# A helical minibinder for a Gordonibacter DNA methylase

The binder covers a largely helical, hydrophobic surface on a DNA methylase from Gordonibacter sp., with charged residues around its rim. The target sequence may be just one domain of the enzyme. All structures and effects here come from computer prediction, and real binding could differ.

Target sequence: MAQKFDVISELYDRACLEIITDPVKWQSFLQTAGRNFKLRFDEQFLLFIQRPDATAVLEIERWNETFERWVNKGAKGIAVFESANRSRQRLIHYFDISDTHESSHSRPVPIWNMKPEYETTVIEALKKCFR

Starting binder, 85 residues: GKSFSEKVEEIQKELEKYSAKKGKKKLEKVLKKMLKSKNKKLKMAYFKLAFALVMLILAGPGMPDFQDEYDDYEDEVEEVEDEFN

The two are predicted to dock like this:
Amino acid sequence: MAQKFDVISELYDRACLEIITDPVKWQSFLQTAGRNFKLRFDEQFLLFIQRPDATAVLEIERWNETFERWVNKGAKGIAVFESANRSRQRLIHYFDISDTHESSHSRPVPIWNMKPEYETTVIEALKKCFR
Amino acid sequence: GKSFSEKVEEIQKELEKYSAKKGKKKLEKVLKKMLKSKNKKLKMAYFKLAFALVMLILAGPGMPDFQDEYDDYEDEVEEVEDEFN
């Protein structure tokens, strides 16, 4: 039976080959990447495959420590590579804010939003290359 | 009139629009190279470079650690291109 790392790694490699031949998908990915600004390519790509509607993702420890938010019971983590080169062959798990709930001490979560003019710039470049 | 802070915001918006326009042209060039590439490895390298460029356009000049990612992907494109020469 394949280990989870091998399954995710295979999914990632196959999906990478697929996305570059599908203009709808790669344009959607680049637009989605703007919402998850600080993540590496491999992290954002795996996020896109697993949860394209995510708006703020963190590991459970960061949700707990920084925002005093708790991951909902039964929530499914978003598996990404621990390192971009996959040298350690390990996964880490992110959870979207929608899979968390507040406590009595929760802090507000800043949600980064793309400025409309920058979003338009990216979309225009994508459309122009669609010829 | 406008307060000092409002004038500063307007100037910053104009500078951001100029930077975004320059970034748009570069993104268009990278995406065109990606679409014209017949080798899947080179096509993927250009796609990663396009991703990094989108992040830089959205981040502006204040994100030096993402500039390192862009530089890494640019080097990857050069390495893959050298493989086919």

In the starting design, binder helix 1 lies along the target helix running from Y118 to C129. Helix 2 sets F47 and F51 against a patch that includes target W26, F29, L30 and F41, while a loop and helix 3 reach the edge near target F37 and F41. Mutations always refer to the binder. Each variant is compared with the working design, the best one so far, which is initially the starting design.

## K32L, K43L, K48A and E69D

The predicted effect is strongly negative. Binder K43 and K48, on helix 2, originally rest against target I20 and F41, while K32 and E69 only graze target C129 and R40. The variant cannot be placed reliably on the target, so its new contacts are unknown. Alanine lacks lysine's long carbon stem, which may leave F41 less covered.

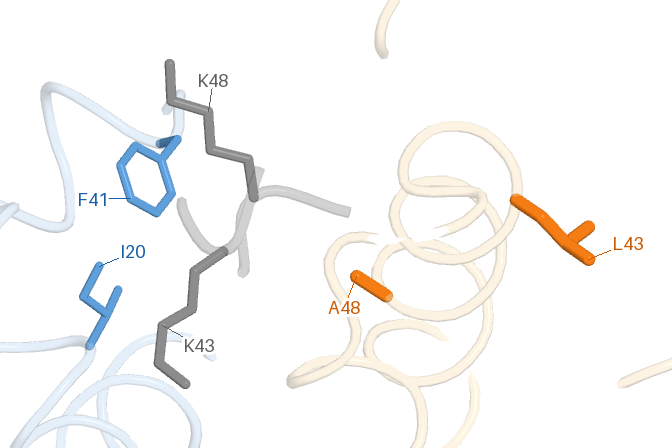
K43L and K48A are overlaid on the earlier design's pose near target I20 and F41, with old side chains gray, new ones orange and target residues blue. Dashes in these pictures mark polar contacts in a single prediction; a bond that most other predictions lack is treated as absent in the text.

## A50I, F51M, V54Y and L58V

These helix 2 mutations have a negative predicted effect, and the binding mode becomes uncertain. Binder F51 normally sits among target F29, A33 and F41, V54 and L58 meet target V122, and A50 brushes target L30. Enlarging positions 50 and 54 while trimming 58 and removing a ring plausibly spoils the fit of the whole face.

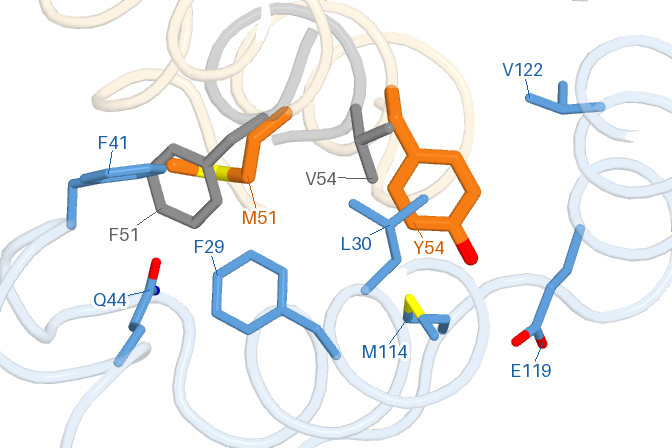
F51M and V54Y are shown with target F29, L30, F41 and V122.

## K43R, L58F and Y73F

The prediction is negative, with no dependable placement. In the working design, K43 touches target I20, L58 nestles against target M114, Y118 and V122, and Y73 meets target F41. The substitutions look conservative, but a rigid ring may not fit where a branched leucine does.

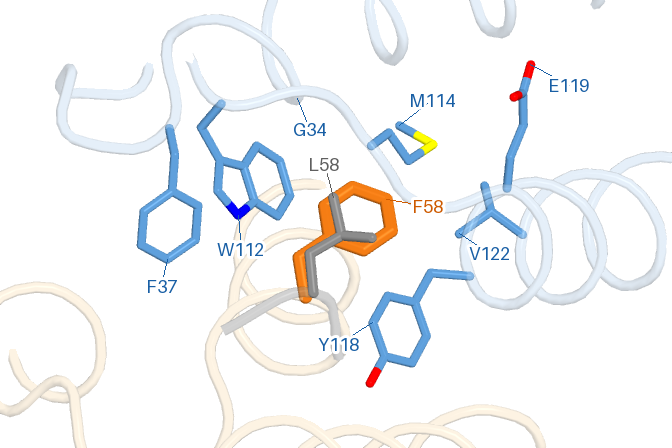
L58F is shown among target M114, Y118 and V122.

## F51Y, A59F, Q67E and E79D

Together these have a negative predicted effect and leave the complex ill defined. F51Y adds a hydroxyl beside target F29 and A33, where it may lack a partner, and A59F adds bulk at a loop position touching target F37. Binder Q67 and E79 have no lasting contact to lose, making them less likely causes.

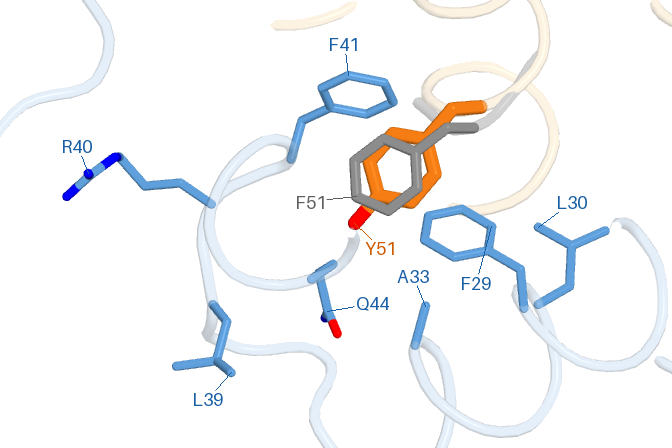
F51Y is shown with target F29, A33, F41 and Q44.

## E16V, K43S and M44I

The predicted effect is negative. Binder E16 only skims target K115 and Y118, but K43 leans on target I20 and M44 on target C16 and F41. Serine and isoleucine have less reach and favor helices less than the residues they replace. That could matter, though the new arrangement is too uncertain to tell.

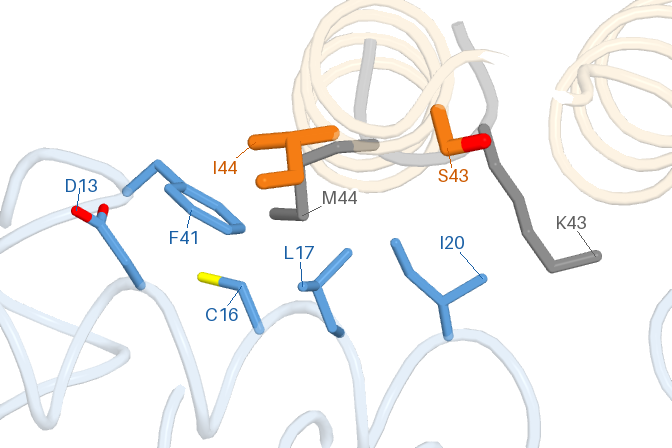
M44I and K43S are shown near target C16, I20 and F41.

## M34V, M44W and F47M

This combination comes out negative in the prediction, without a trustworthy pose. Binder M34 originally covers target I20 and W26, and M44 lies by target C16. F47 fills a hollow lined by target I19, I20, W26, F29, L30 and F41, and flexible methionine may fill it less well than a flat ring.

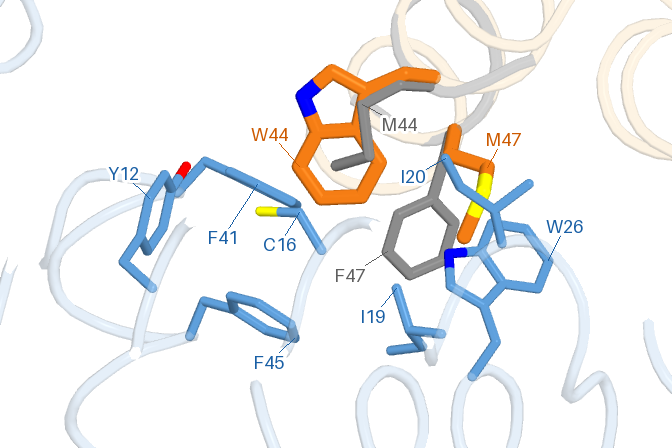
F47M and M44W are shown with target C16, I20, W26 and F41.

## M44W, A50Y and M63F

The predicted effect is negative, and no clear binding mode emerges. Aromatic rings replace smaller side chains facing target C16 and F41 (position 44), L30 (position 50) and F37 (position 63). Crowding is a possible explanation, since extra hydrophobic surface helps only where there is room for it.

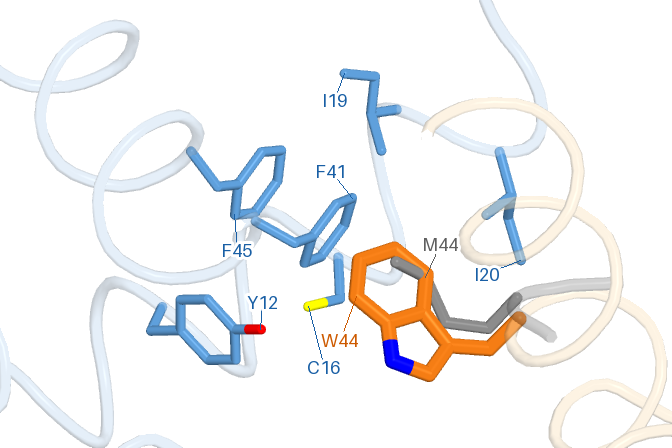
M44W is shown near target Y12, C16 and F41.

## M34L, M63F and F66M

For these mutations the prediction is negative. Binder M34 starts against target I20 and W26, M63 against target F37, and F66 at the fringe of target F37 and L39. All stay hydrophobic, and with the variant's position unresolved, the contacts offer no explanation.

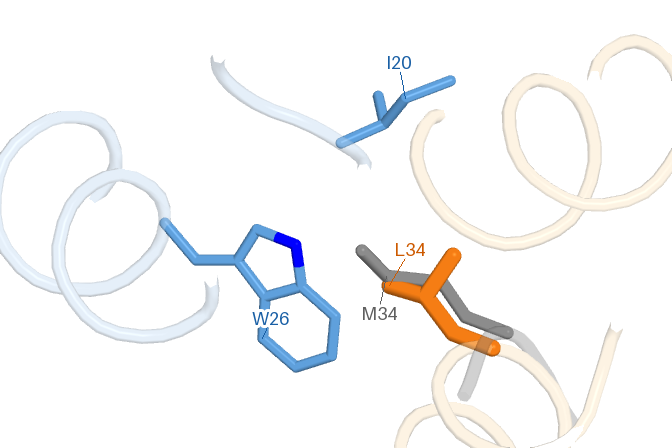
M34L is shown beside target I20 and W26.

## K43Q, K48F and F66L

The predicted effect is strongly negative, with no reliable complex. The lysines that lie against target I20 and F41 lose their charges, and the light loop contact at position 66 loses its ring. K48F might seem suited to stacking with target F41, but nothing here supports that.

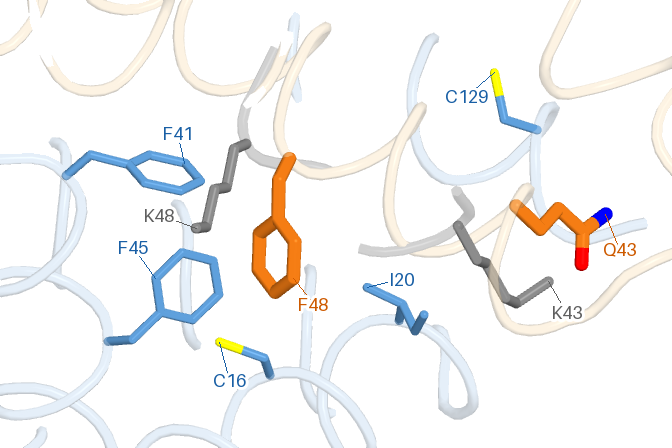
K48F and K43Q are shown near target I20, F41 and F45.

## E28R, F47W and M63I

A strongly negative effect is predicted, and the pose is uncertain. Binder E28 forms a salt bridge with target K128, which arginine would turn into a meeting of like charges. Tryptophan may also overfill the hollow occupied by F47, while M63I reshapes the loop contact with target F37.

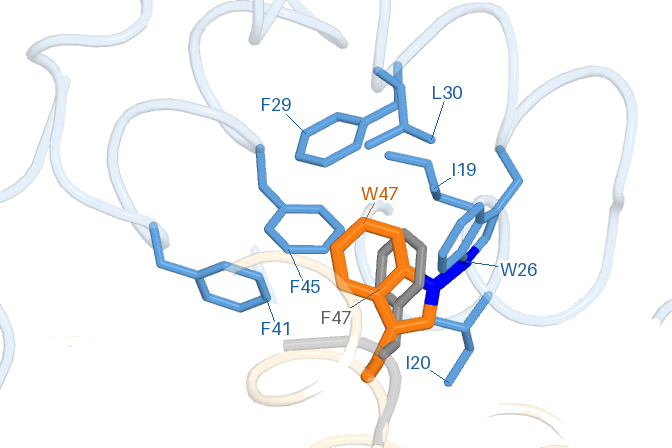
F47W is shown among target I20, W26, F29 and F41.

## E28I, F51L and L58R

The prediction is strongly negative. E28I removes the charge that pairs with target K128, F51L removes the ring beside target F29 and F41, and L58R brings a charge to target M114 and V122. Any of these could explain why the variant finds no convincing position.

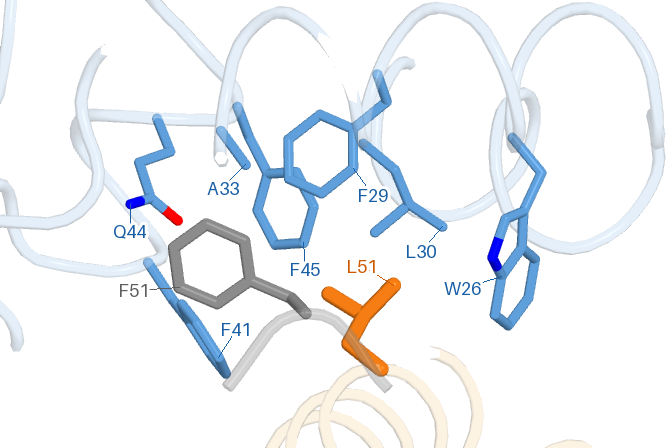
F51L is shown with target F29, L30, A33 and F41.

## F47D, L58V, E69Y and Y73K

These mutations have a strongly negative predicted effect and no credible pose. F47D would bury a carboxylate among target I20, W26 and F29, which is usually costly. L58V shortens the contact with target V122, Y73K takes a ring away from target F41, and E69Y alters a marginal contact with target R40.

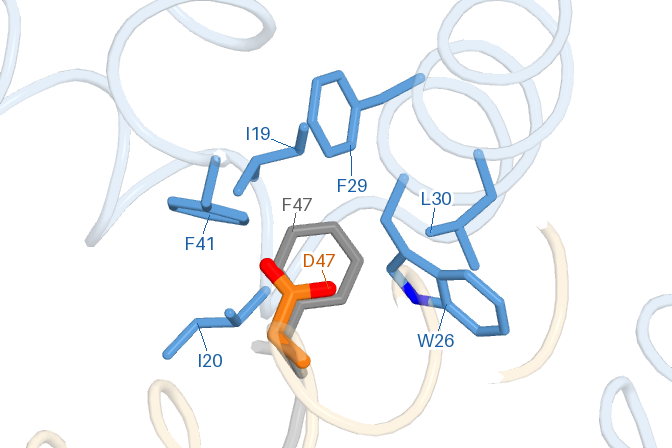
F47D is overlaid on the earlier design's pose among target I20, W26, F29 and F41.

## A20L, L56N and A59Q

The predicted effect is positive, and this variant becomes the working design. On helix 1, A20 touches only target Y118, whereas leucine also reaches target E117, perhaps filling spare room. Glutamine at 59 keeps the contact with target F37, and position 56 stays off the target. Binder K40 loses touch with target I20. No single mutation can be credited.

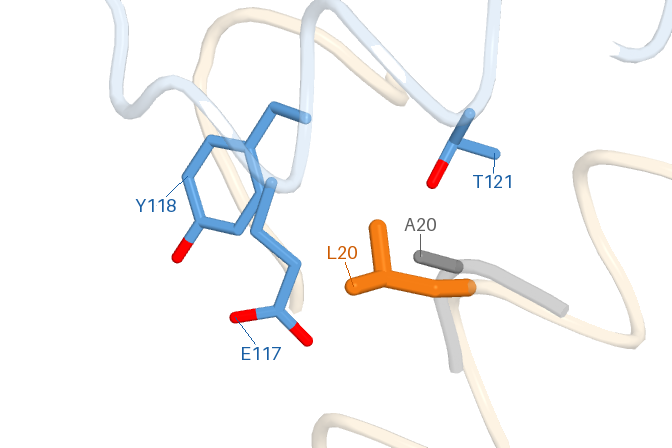
A20L is shown with target E117, Y118 and T121.

## M34I, M44R, M63Q and F66Y

The prediction is positive, so these mutations are carried forward too. Binder R44 gives up methionine's contacts with target I20 and F41 but forms a salt bridge with target D13. I34 keeps target I20 and trades W26 for F130.

In the loop, M63 has no stable contact in the working design, while Q63 meets target W112 and hydrogen bonds to the backbone of target N113. Y66 stays against target K38 and adds hydrogen bonds to target Q44 and the L39 backbone. These rim positions appear to suit polar groups with partners, which the earlier hydrophobic substitutions could not supply to the same sites. The pose also shifts, so the gain belongs to the set.

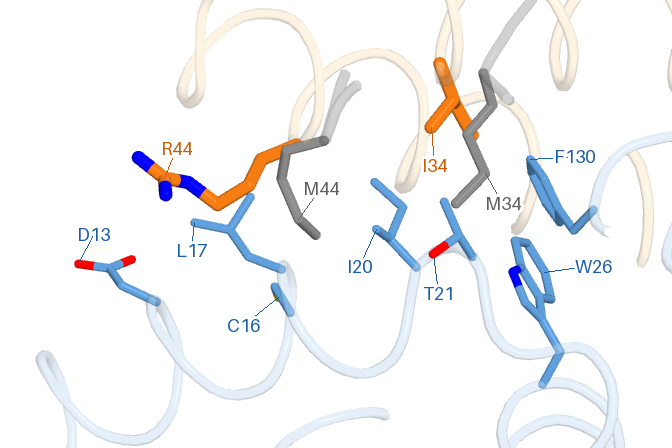
M44R and M34I are shown with target D13, C16, I20 and F130.

## K24Q, V54A and D82K

This set has a positive predicted effect and joins the working design. Binder Q24 keeps the contact with target T121 but loses lysine's salt bridge to target E124. A54 still touches target L30 and V122, and position 82 makes no contact. Binder E16 regains a hydrogen bond to target Y118, though close to the like charge of target E117. The smaller alanine may let the helix settle, but the contacts do not clearly explain the gain.

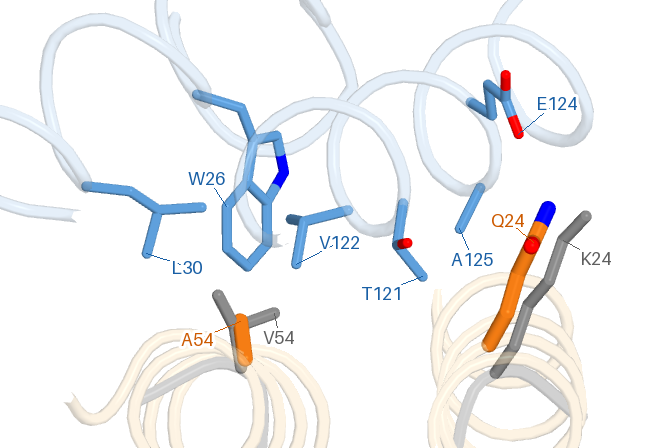
K24Q and V54A are shown with target L30, T121, V122 and E124.

## E28D, L58F and D72N

The predicted effect is negative. The shorter D28 loses the salt bridge to target K128 and only grazes target A125, and neutral N72 loses the salt bridge to target R40. Binder F58 gains a backbone hydrogen bond with target K115 but leaves target Y118 and V122. The losses apparently outweigh that bond.

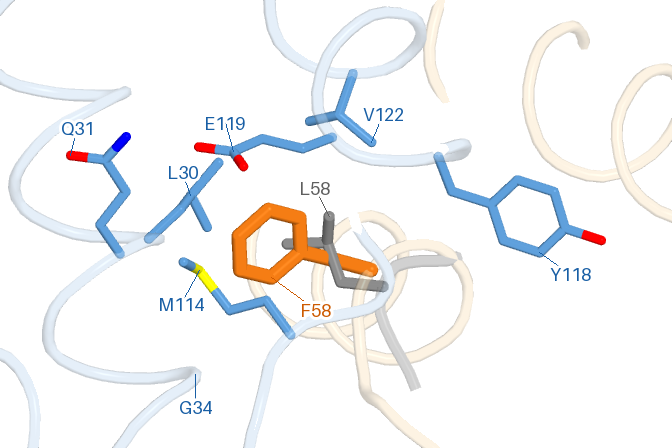
L58F is shown with target L30, M114, Y118 and V122.

## F4K, S19A and S37A

The predicted effect is neutral, and the working design is unchanged. None of these positions holds a contact with the target before or after, which fits the result despite small rearrangements elsewhere.

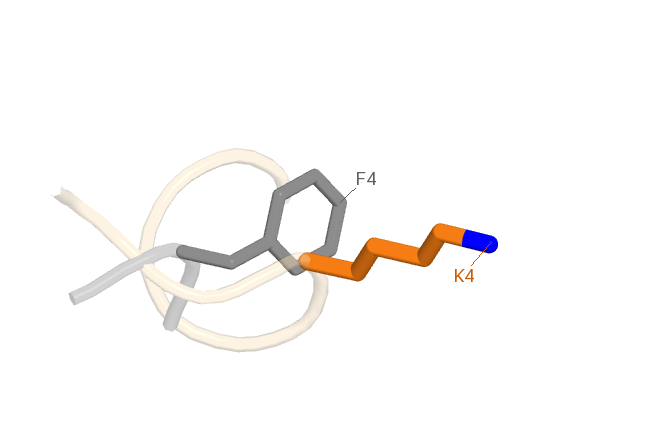
F4K is shown with no target residue close enough to draw.

## E16R, A50D and Y73A

Here the prediction is negative. R16 removes the like-charge pairing with target E117, but also loses the hydrogen bond to target Y118 and scarcely touches either. D50 puts a charge by target W26 and weakens that contact. A73 loses both the ring contact and the hydrogen bond that tyrosine makes with target F41 and its backbone.

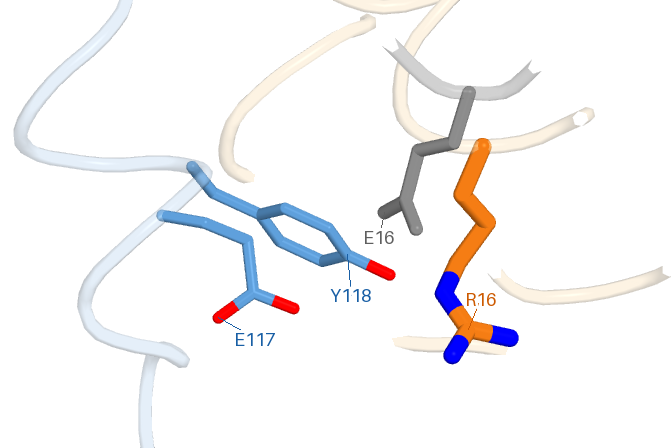
E16R is shown beside target E117 and Y118.

## L27I, Y73I and V80I

The predicted effect is negative. Binder I27 keeps target A125 but no longer reaches target V122, perhaps because it branches closer to the backbone. I73 hardly meets target F41 and has no hydroxyl for the hydrogen bond. Position 80 remains away from the target.

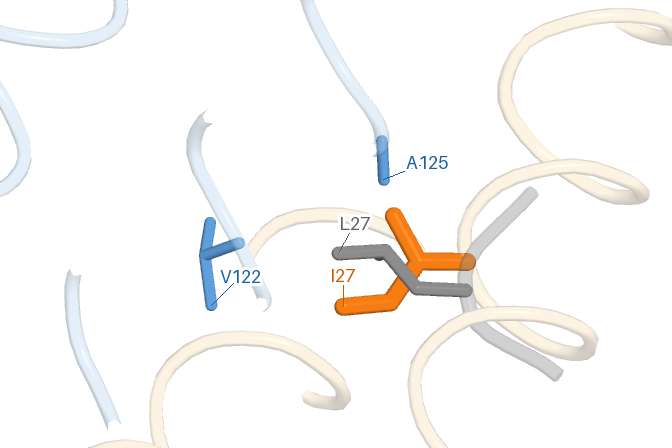
L27I is shown with target V122 and A125.

## The final design

The best design carries A20L, K24Q, M34I, M44R, V54A, L56N, A59Q, M63Q, F66Y and D82K. Its predicted effect relative to the start is strongly positive, and its interface is modelled with confidence.

Final sequence: GKSFSEKVEEIQKELEKYSLKKGQKKLEKVLKKILKSKNKKLKRAYFKLAFALAMNILQGPGQPDYQDEYDDYEDEVEEVEKEFN

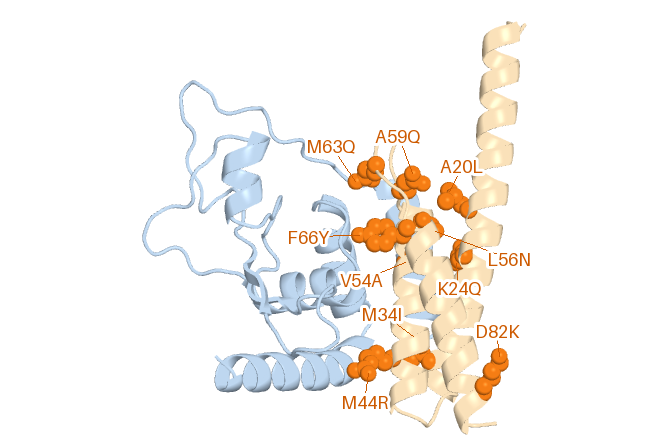
The final complex is shown with the target pale blue, the binder pale orange and side chains that differ from the start as orange spheres.

## What the target wants from a binder

The predictions favor a closely fitted hydrophobic center. Binder F47 and F51 supply rings for the patch around target W26, F29 and F41, while leucines at 20, 27, 31 and 58 follow the target helix from Y118 to C129. Alanine suffices at 50 and 54.

At the rim, they favor polar side chains that reach a partner: binder E28 to target K128, R44 to target D13, D72 to target R40, and hydrogen bonds from binder Q63, Y66 and Y73.

They argue against burying charge, adding bulk at 50 or 54, shortening E28, and replacing F47, F51, L58 or Y73. Because every variant combines mutations, each preference at a single position remains an inference.